User: The target is a putative restriction endonuclease domain-containing protein from Nocardiopsaceae.

Target sequence: MSIAEAEAEAETVDTVPSHWEVVLRAWEQLDLPEGWRAEIIEGDIHIVTPPKDEHSEIIDQLQTRLFREKFRDGSRISECTVHQNIDLRIPAHGSLSIPDLVILPGRILDRAPEHSAADALLVVEVTSKSTADRDRRAKLRGYAHAHIPLYLLVDRWDPITGRGEVTLFSSPEDGRYTDITKVPFGKDIHLPEPFDLTLDASGLPA

Starting minibinder: MSRSPSSLYIDFGGDEVEVVVEAARAPDDDDDVDVAVLRVRLAGGRFFLVLPVPREAFEELFEHLKRKRRERRR

Model: Every structure and binding effect described here is computed rather than measured.

User: Might the Lys68Met variant be expected to bind the target more poorly?

Model: Yes, poorer binding is expected. Binder position 68 lies in the helix, but neither version docks convincingly, so contacts cannot explain the difference. The starting design remains the parent, the best design so far.

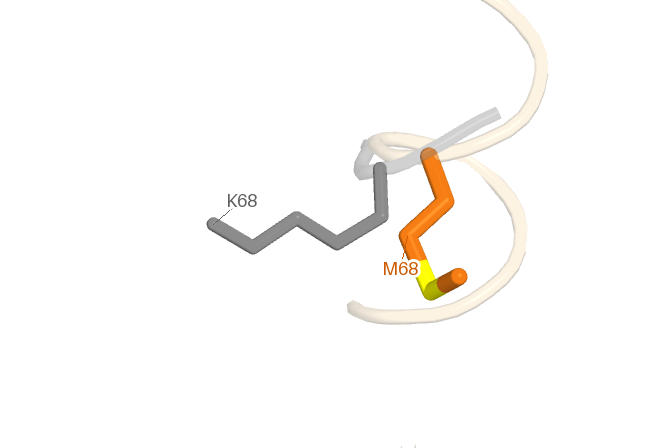
Lys68Met, with no target residue near enough to draw; close-ups show old side chains gray, new ones orange and target residues blue. In every panel, a dashed line is a polar contact in that particular model; the description keeps to bonds found in a majority of the models.

User: Tell me whether Phe12Leu/Phe47Pro/Val50Ala leaves predicted binding better or worse than the parent's.

Model: Worse, so the parent stays. Docking remains uncertain. These substitutions shrink hydrophobic side chains in the binder's first and fourth strands, and proline removes a backbone hydrogen-bond donor, but none can be blamed individually.

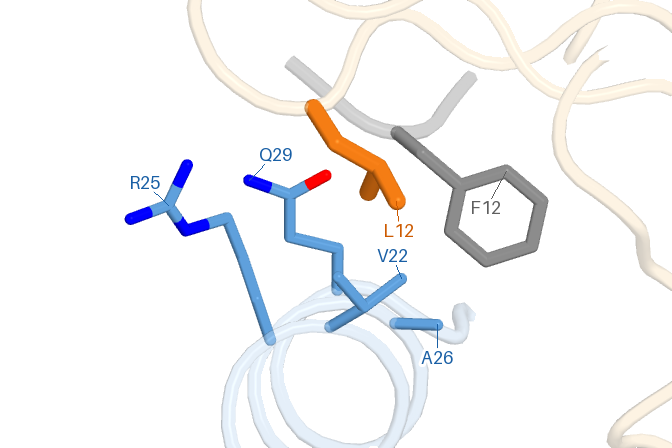
Phe12Leu, with target Val22, Arg25, Ala26 and Gln29.

User: How's binding affected by Arg46Glu?

Model: Positively, by prediction, and this candidate becomes the parent. The binder now docks in a credible position, although Glu46, in its fourth strand, makes no lasting contact with the target. Reversing the charge may suit this acidic target.

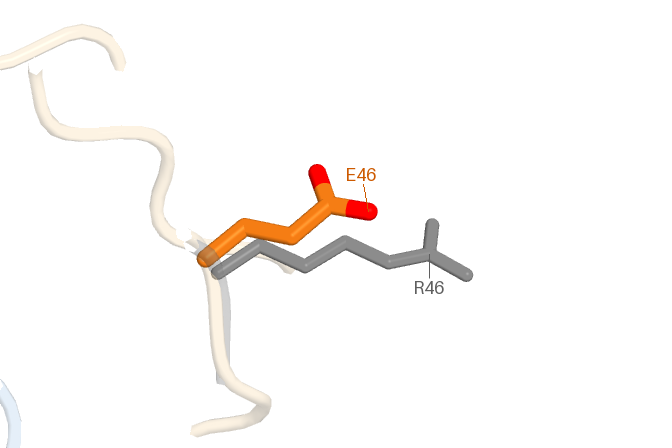
Arg46Glu, with no target residue near enough to draw.

User: Might Met1Arg/Tyr9Asp/Phe12Leu be expected to bind more poorly?

Model: Yes, much poorer binding is expected, and the parent stays. In the parent's first strand, Tyr9 shares a backbone hydrogen bond with target Asp31 and Phe12 rests against target Ala26; Met1 has no stable contact. The candidate no longer docks reliably, and the substitutions' effects cannot be separated.

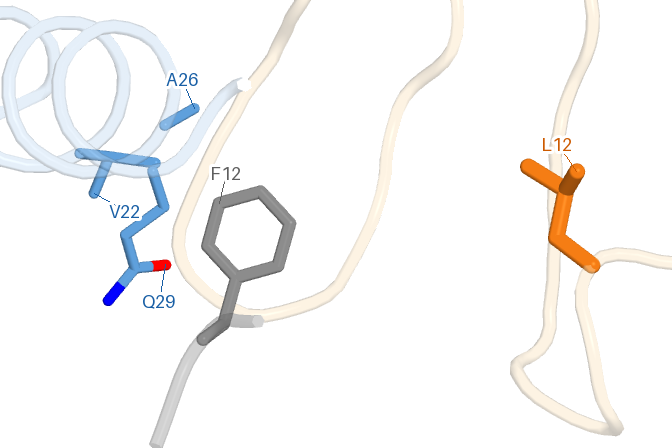
Phe12Leu laid onto the parent's pose, with target Val22, Ala26 and Gln29.

User: Does His64Tyr leave binding better or worse?

Model: Neither; predicted binding looks about equal, so it is not adopted. His64, on the binder's helix, has no regular partner. Tyrosine lies against target Asp31, Leu32 and Pro33, hydrogen bonding to Asp31 and the Leu32 backbone. However, binder Leu42 loses contact with target Val22, which may offset that gain.

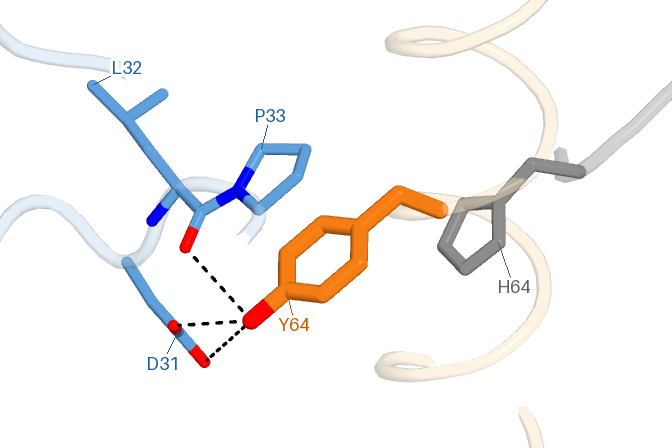
His64Tyr, with target Asp31, Leu32 and Pro33.

User: How's binding affected by Gly45Glu/His64Tyr/Leu65Tyr?

Model: It is predicted to improve, making this the new parent. None of the old residues engages the target consistently. Now Glu45, in the fourth strand, hydrogen bonds to target His19 and leans on it and Val22. Tyr64 grips the target loop as before, while Tyr65 lies against target Asp31 and hydrogen bonds to its backbone.

Elsewhere, binder Ala43, Pro52 and Leu61 gain contacts with target Val22, Trp36 and Ile47 respectively, while binder Leu49 leaves Ile47. Since His64Tyr alone changes little, the other substitutions probably contribute, perhaps in concert with it.

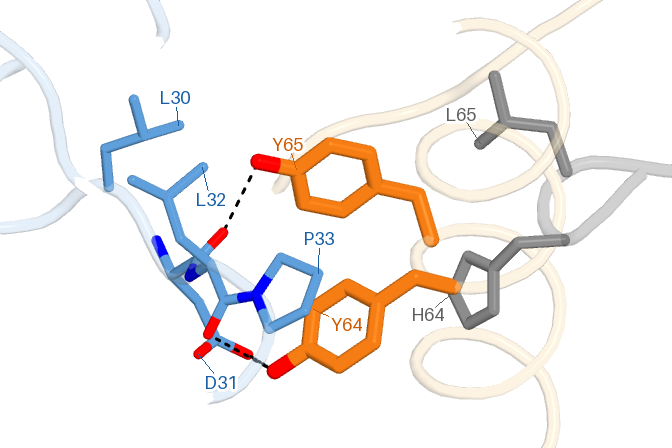
His64Tyr/Leu65Tyr, with target Leu30, Asp31, Leu32 and Pro33.

User: Might Tyr64Val be expected to bind more poorly?

Model: Yes, weaker binding is expected, so Tyr64 stays. Valine gives up the tyrosine's hydrogen bonds and packing along target Asp31 to Pro33, presumably because it is short and lacks a hydroxyl. Binder Tyr65 also loses its hydrogen bond, and binder Glu60 and Leu61 part from target Trp36 and Ile47 respectively.

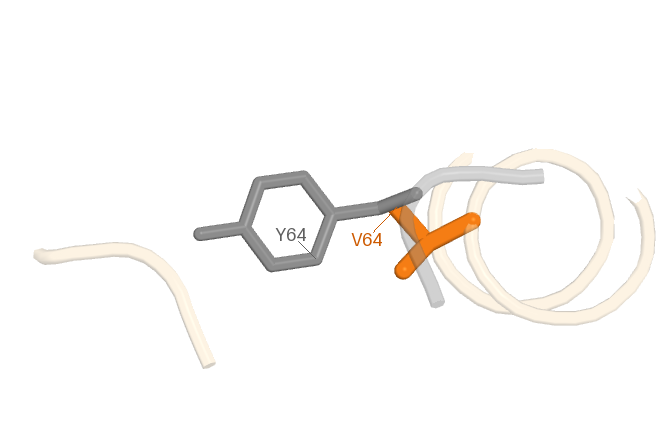
Tyr64Val, with no target residue near enough to draw.

User: Tell me whether Leu61Tyr leaves the binder better or worse off.

Model: Worse in predicted binding, and the parent stands. Leu61, on the binder's helix, nestles among target Pro33, Trp36 and Ile47. Tyrosine keeps Trp36 and reaches Leu32 but loses Pro33 and Ile47, while binder Tyr65 comes off target Asp31. The larger ring seems to fit this hydrophobic patch less well.

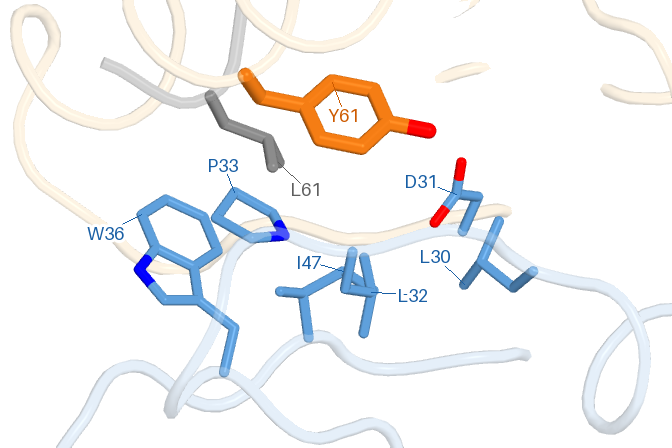
Leu61Tyr, with target residues including Leu32, Pro33, Trp36 and Ile47.

User: How's binding affected by Gly13Thr?

Model: Negatively, according to the prediction, so Gly13 stays. Either residue in this binder loop only grazes target Gln29, and binder Leu49 regains target Ile47, so contacts do not explain the decline. The loop may need a backbone shape that glycine adopts most easily.

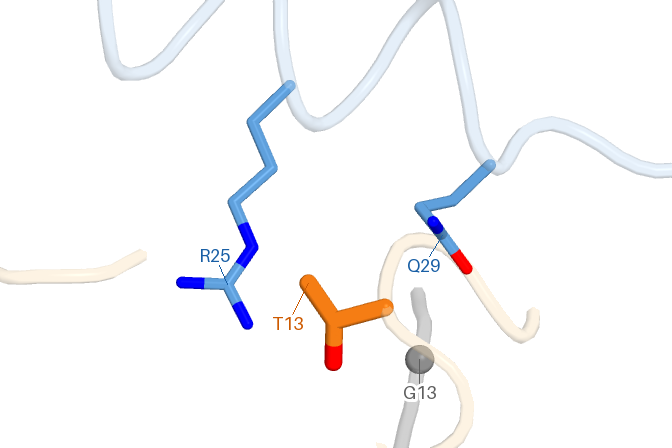
Gly13Thr, with target Arg25 and Gln29.

User: Might Phe12Ile/Gly13Gln/Tyr64Ile be expected to bind more poorly?

Model: Yes, it should bind less well, and the parent is kept. Phe12 covers target Ala26 and Leu30, whereas Ile12 only brushes target Gln29, as does position 13 before and after. Ile64 loses the tyrosine's hold on the target loop, and the binder shifts. Any of these substitutions could contribute.

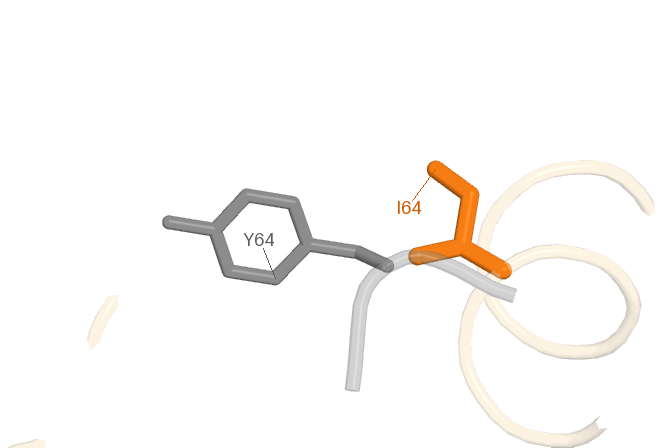
Tyr64Ile, with no target residue near enough to draw.

User: Does Leu61Ala leave binding better or worse?

Model: Far worse, by prediction, so Leu61 stays. Alanine holds none of leucine's contacts with target Pro33, Trp36 and Ile47. The binder shifts, its Phe12 leaves target Leu30, and its Tyr64 loses the hydrogen bond to target Asp31. Together with Leu61Tyr, this suggests that the patch needs filling by a side chain of about leucine's size and shape.

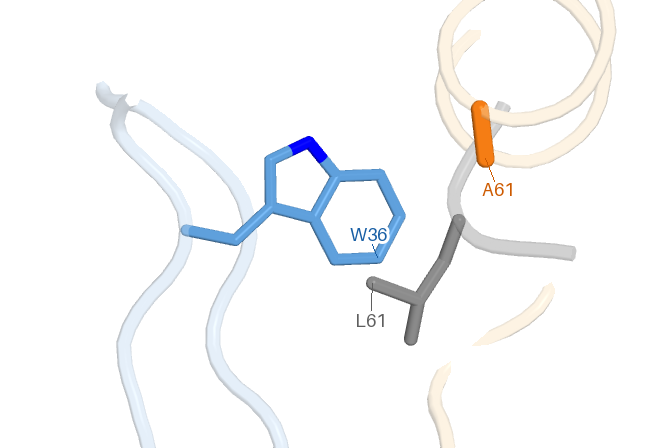
Leu61Ala, with target Trp36.

User: How's binding affected by Tyr64Arg?

Model: It is predicted to weaken, and the parent is unchanged. Arginine might seem a natural partner for target Asp31, yet it forms no persistent contact in place of the tyrosine's. The binder moves, Leu61 leaves target Trp36, and Tyr65 loses its hydrogen bond. Length and positive charge apparently cannot replace a hydroxyl-bearing ring here.

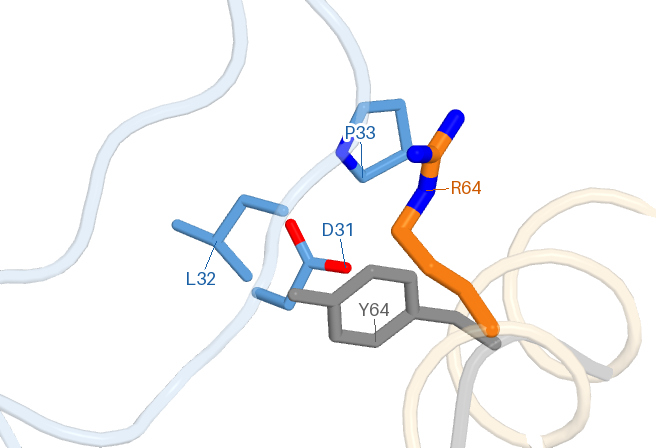
Tyr64Arg, with target Asp31, Leu32 and Pro33.

User: Might Asp31Thr in the binder be expected to weaken binding?

Model: No; it should bind far better, and it becomes the parent. The binder's own Asp31, in a loop, forms a salt bridge with target Lys129, while threonine has no lasting partner. Losing that contact does not explain the gain. Possibly, trimming the charge of this aspartate-rich loop helps against an acidic target.

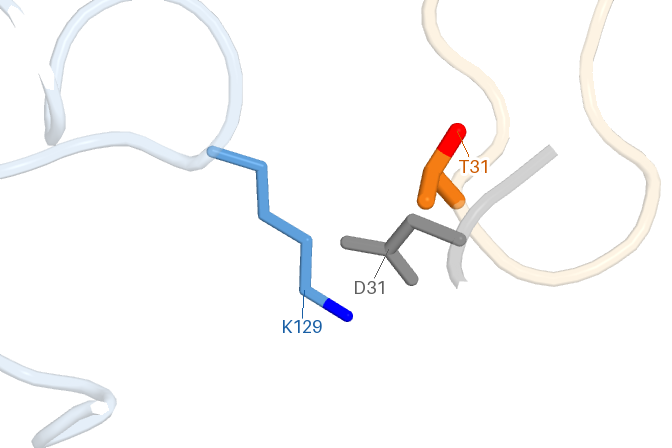
Binder Asp31Thr, with target Lys129.

User: Tell me whether Gly13Asp leaves binding better or worse than the parent's.

Model: Much worse, in the prediction, so it is dropped. Aspartate sits against target Gln29, which glycine only skims, yet the closer contact brings no benefit. As with threonine, the cost may lie in the binder loop's shape, and the added negative charge could compound it.

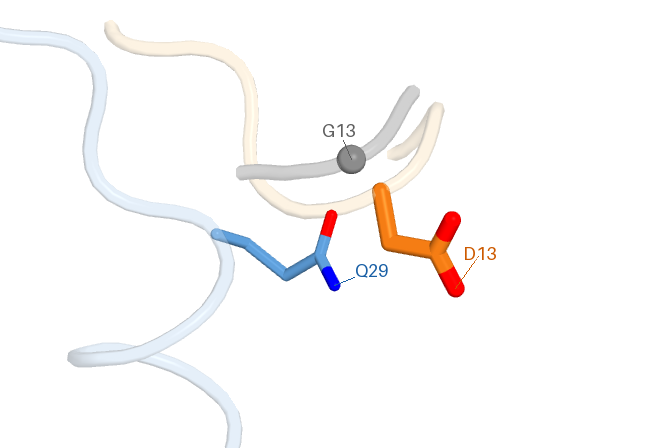
Gly13Asp, with target Gln29.

User: How's binding affected by Phe12Asn/Gly13Tyr/Leu61Phe?

Model: Predicted binding falls sharply, and the parent stays. Asn12 gives up target Ala26 and Leu30 and merely grazes target Met1, while Tyr13 meets target Ser2 instead of Gln29. Phe61 loses leucine's contacts with target Pro33 and Trp36, and binder Tyr65 leaves target Asp31. Both hydrophobic sites are vacated, though no single substitution can be assigned the loss.

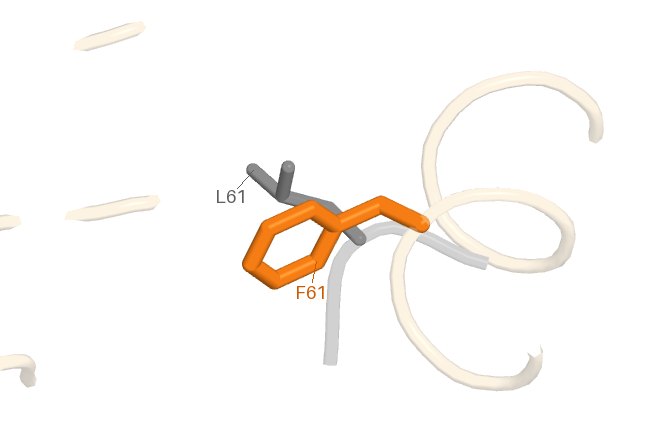
Leu61Phe, with no target residue near enough to draw.

User: Which design is best overall?

Model: The one carrying Asp31Thr/Gly45Glu/Arg46Glu/His64Tyr/Leu65Tyr. It is predicted to bind far better than the start, with a confidently modelled interface.

Its sequence is: MSRSPSSLYIDFGGDEVEVVVEAARAPDDDTDVDVAVLRVRLAGEEFFLVLPVPREAFEELFEYYKRKRRERRR

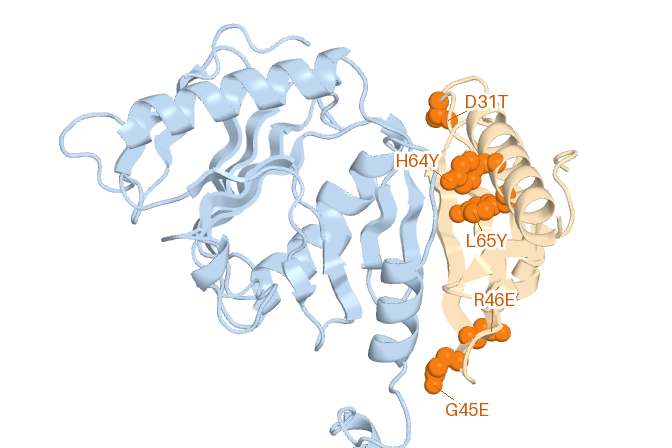
The final complex, with the target pale blue, the binder pale orange and side chains that differ from the start as orange spheres.

User: What does this target want from a binder?

Model: The predictions favor a strand that pairs with the target's own, through backbone hydrogen bonds from binder Phe48 and Val50 to the target's Asp44 to Ile47 stretch. Hydrophobic side chains accompany it: binder Phe47 meets target Val23, Ala26 and Ile45, and binder Leu49 and Leu51 meet target Ile47. Binder Phe12 covers target Ala26 and Leu30, and binder Glu45 offers target His19 a hydrogen bond, though none of these is tested alone.

On the binder's helix, they favor leucine at 61 against target Pro33 and Trp36, and tyrosines at 64 and 65 to pack and hydrogen bond around target Asp31. Outside the main contacts, they prefer glycine at binder position 13, threonine over aspartate at 31, and glutamate over arginine at 46.

They disfavor shrinking Leu61 or making it aromatic, replacing Tyr64 with an aliphatic or basic residue, and adding a side chain at 13. An extra contact, even a salt bridge, does not guarantee better predicted binding.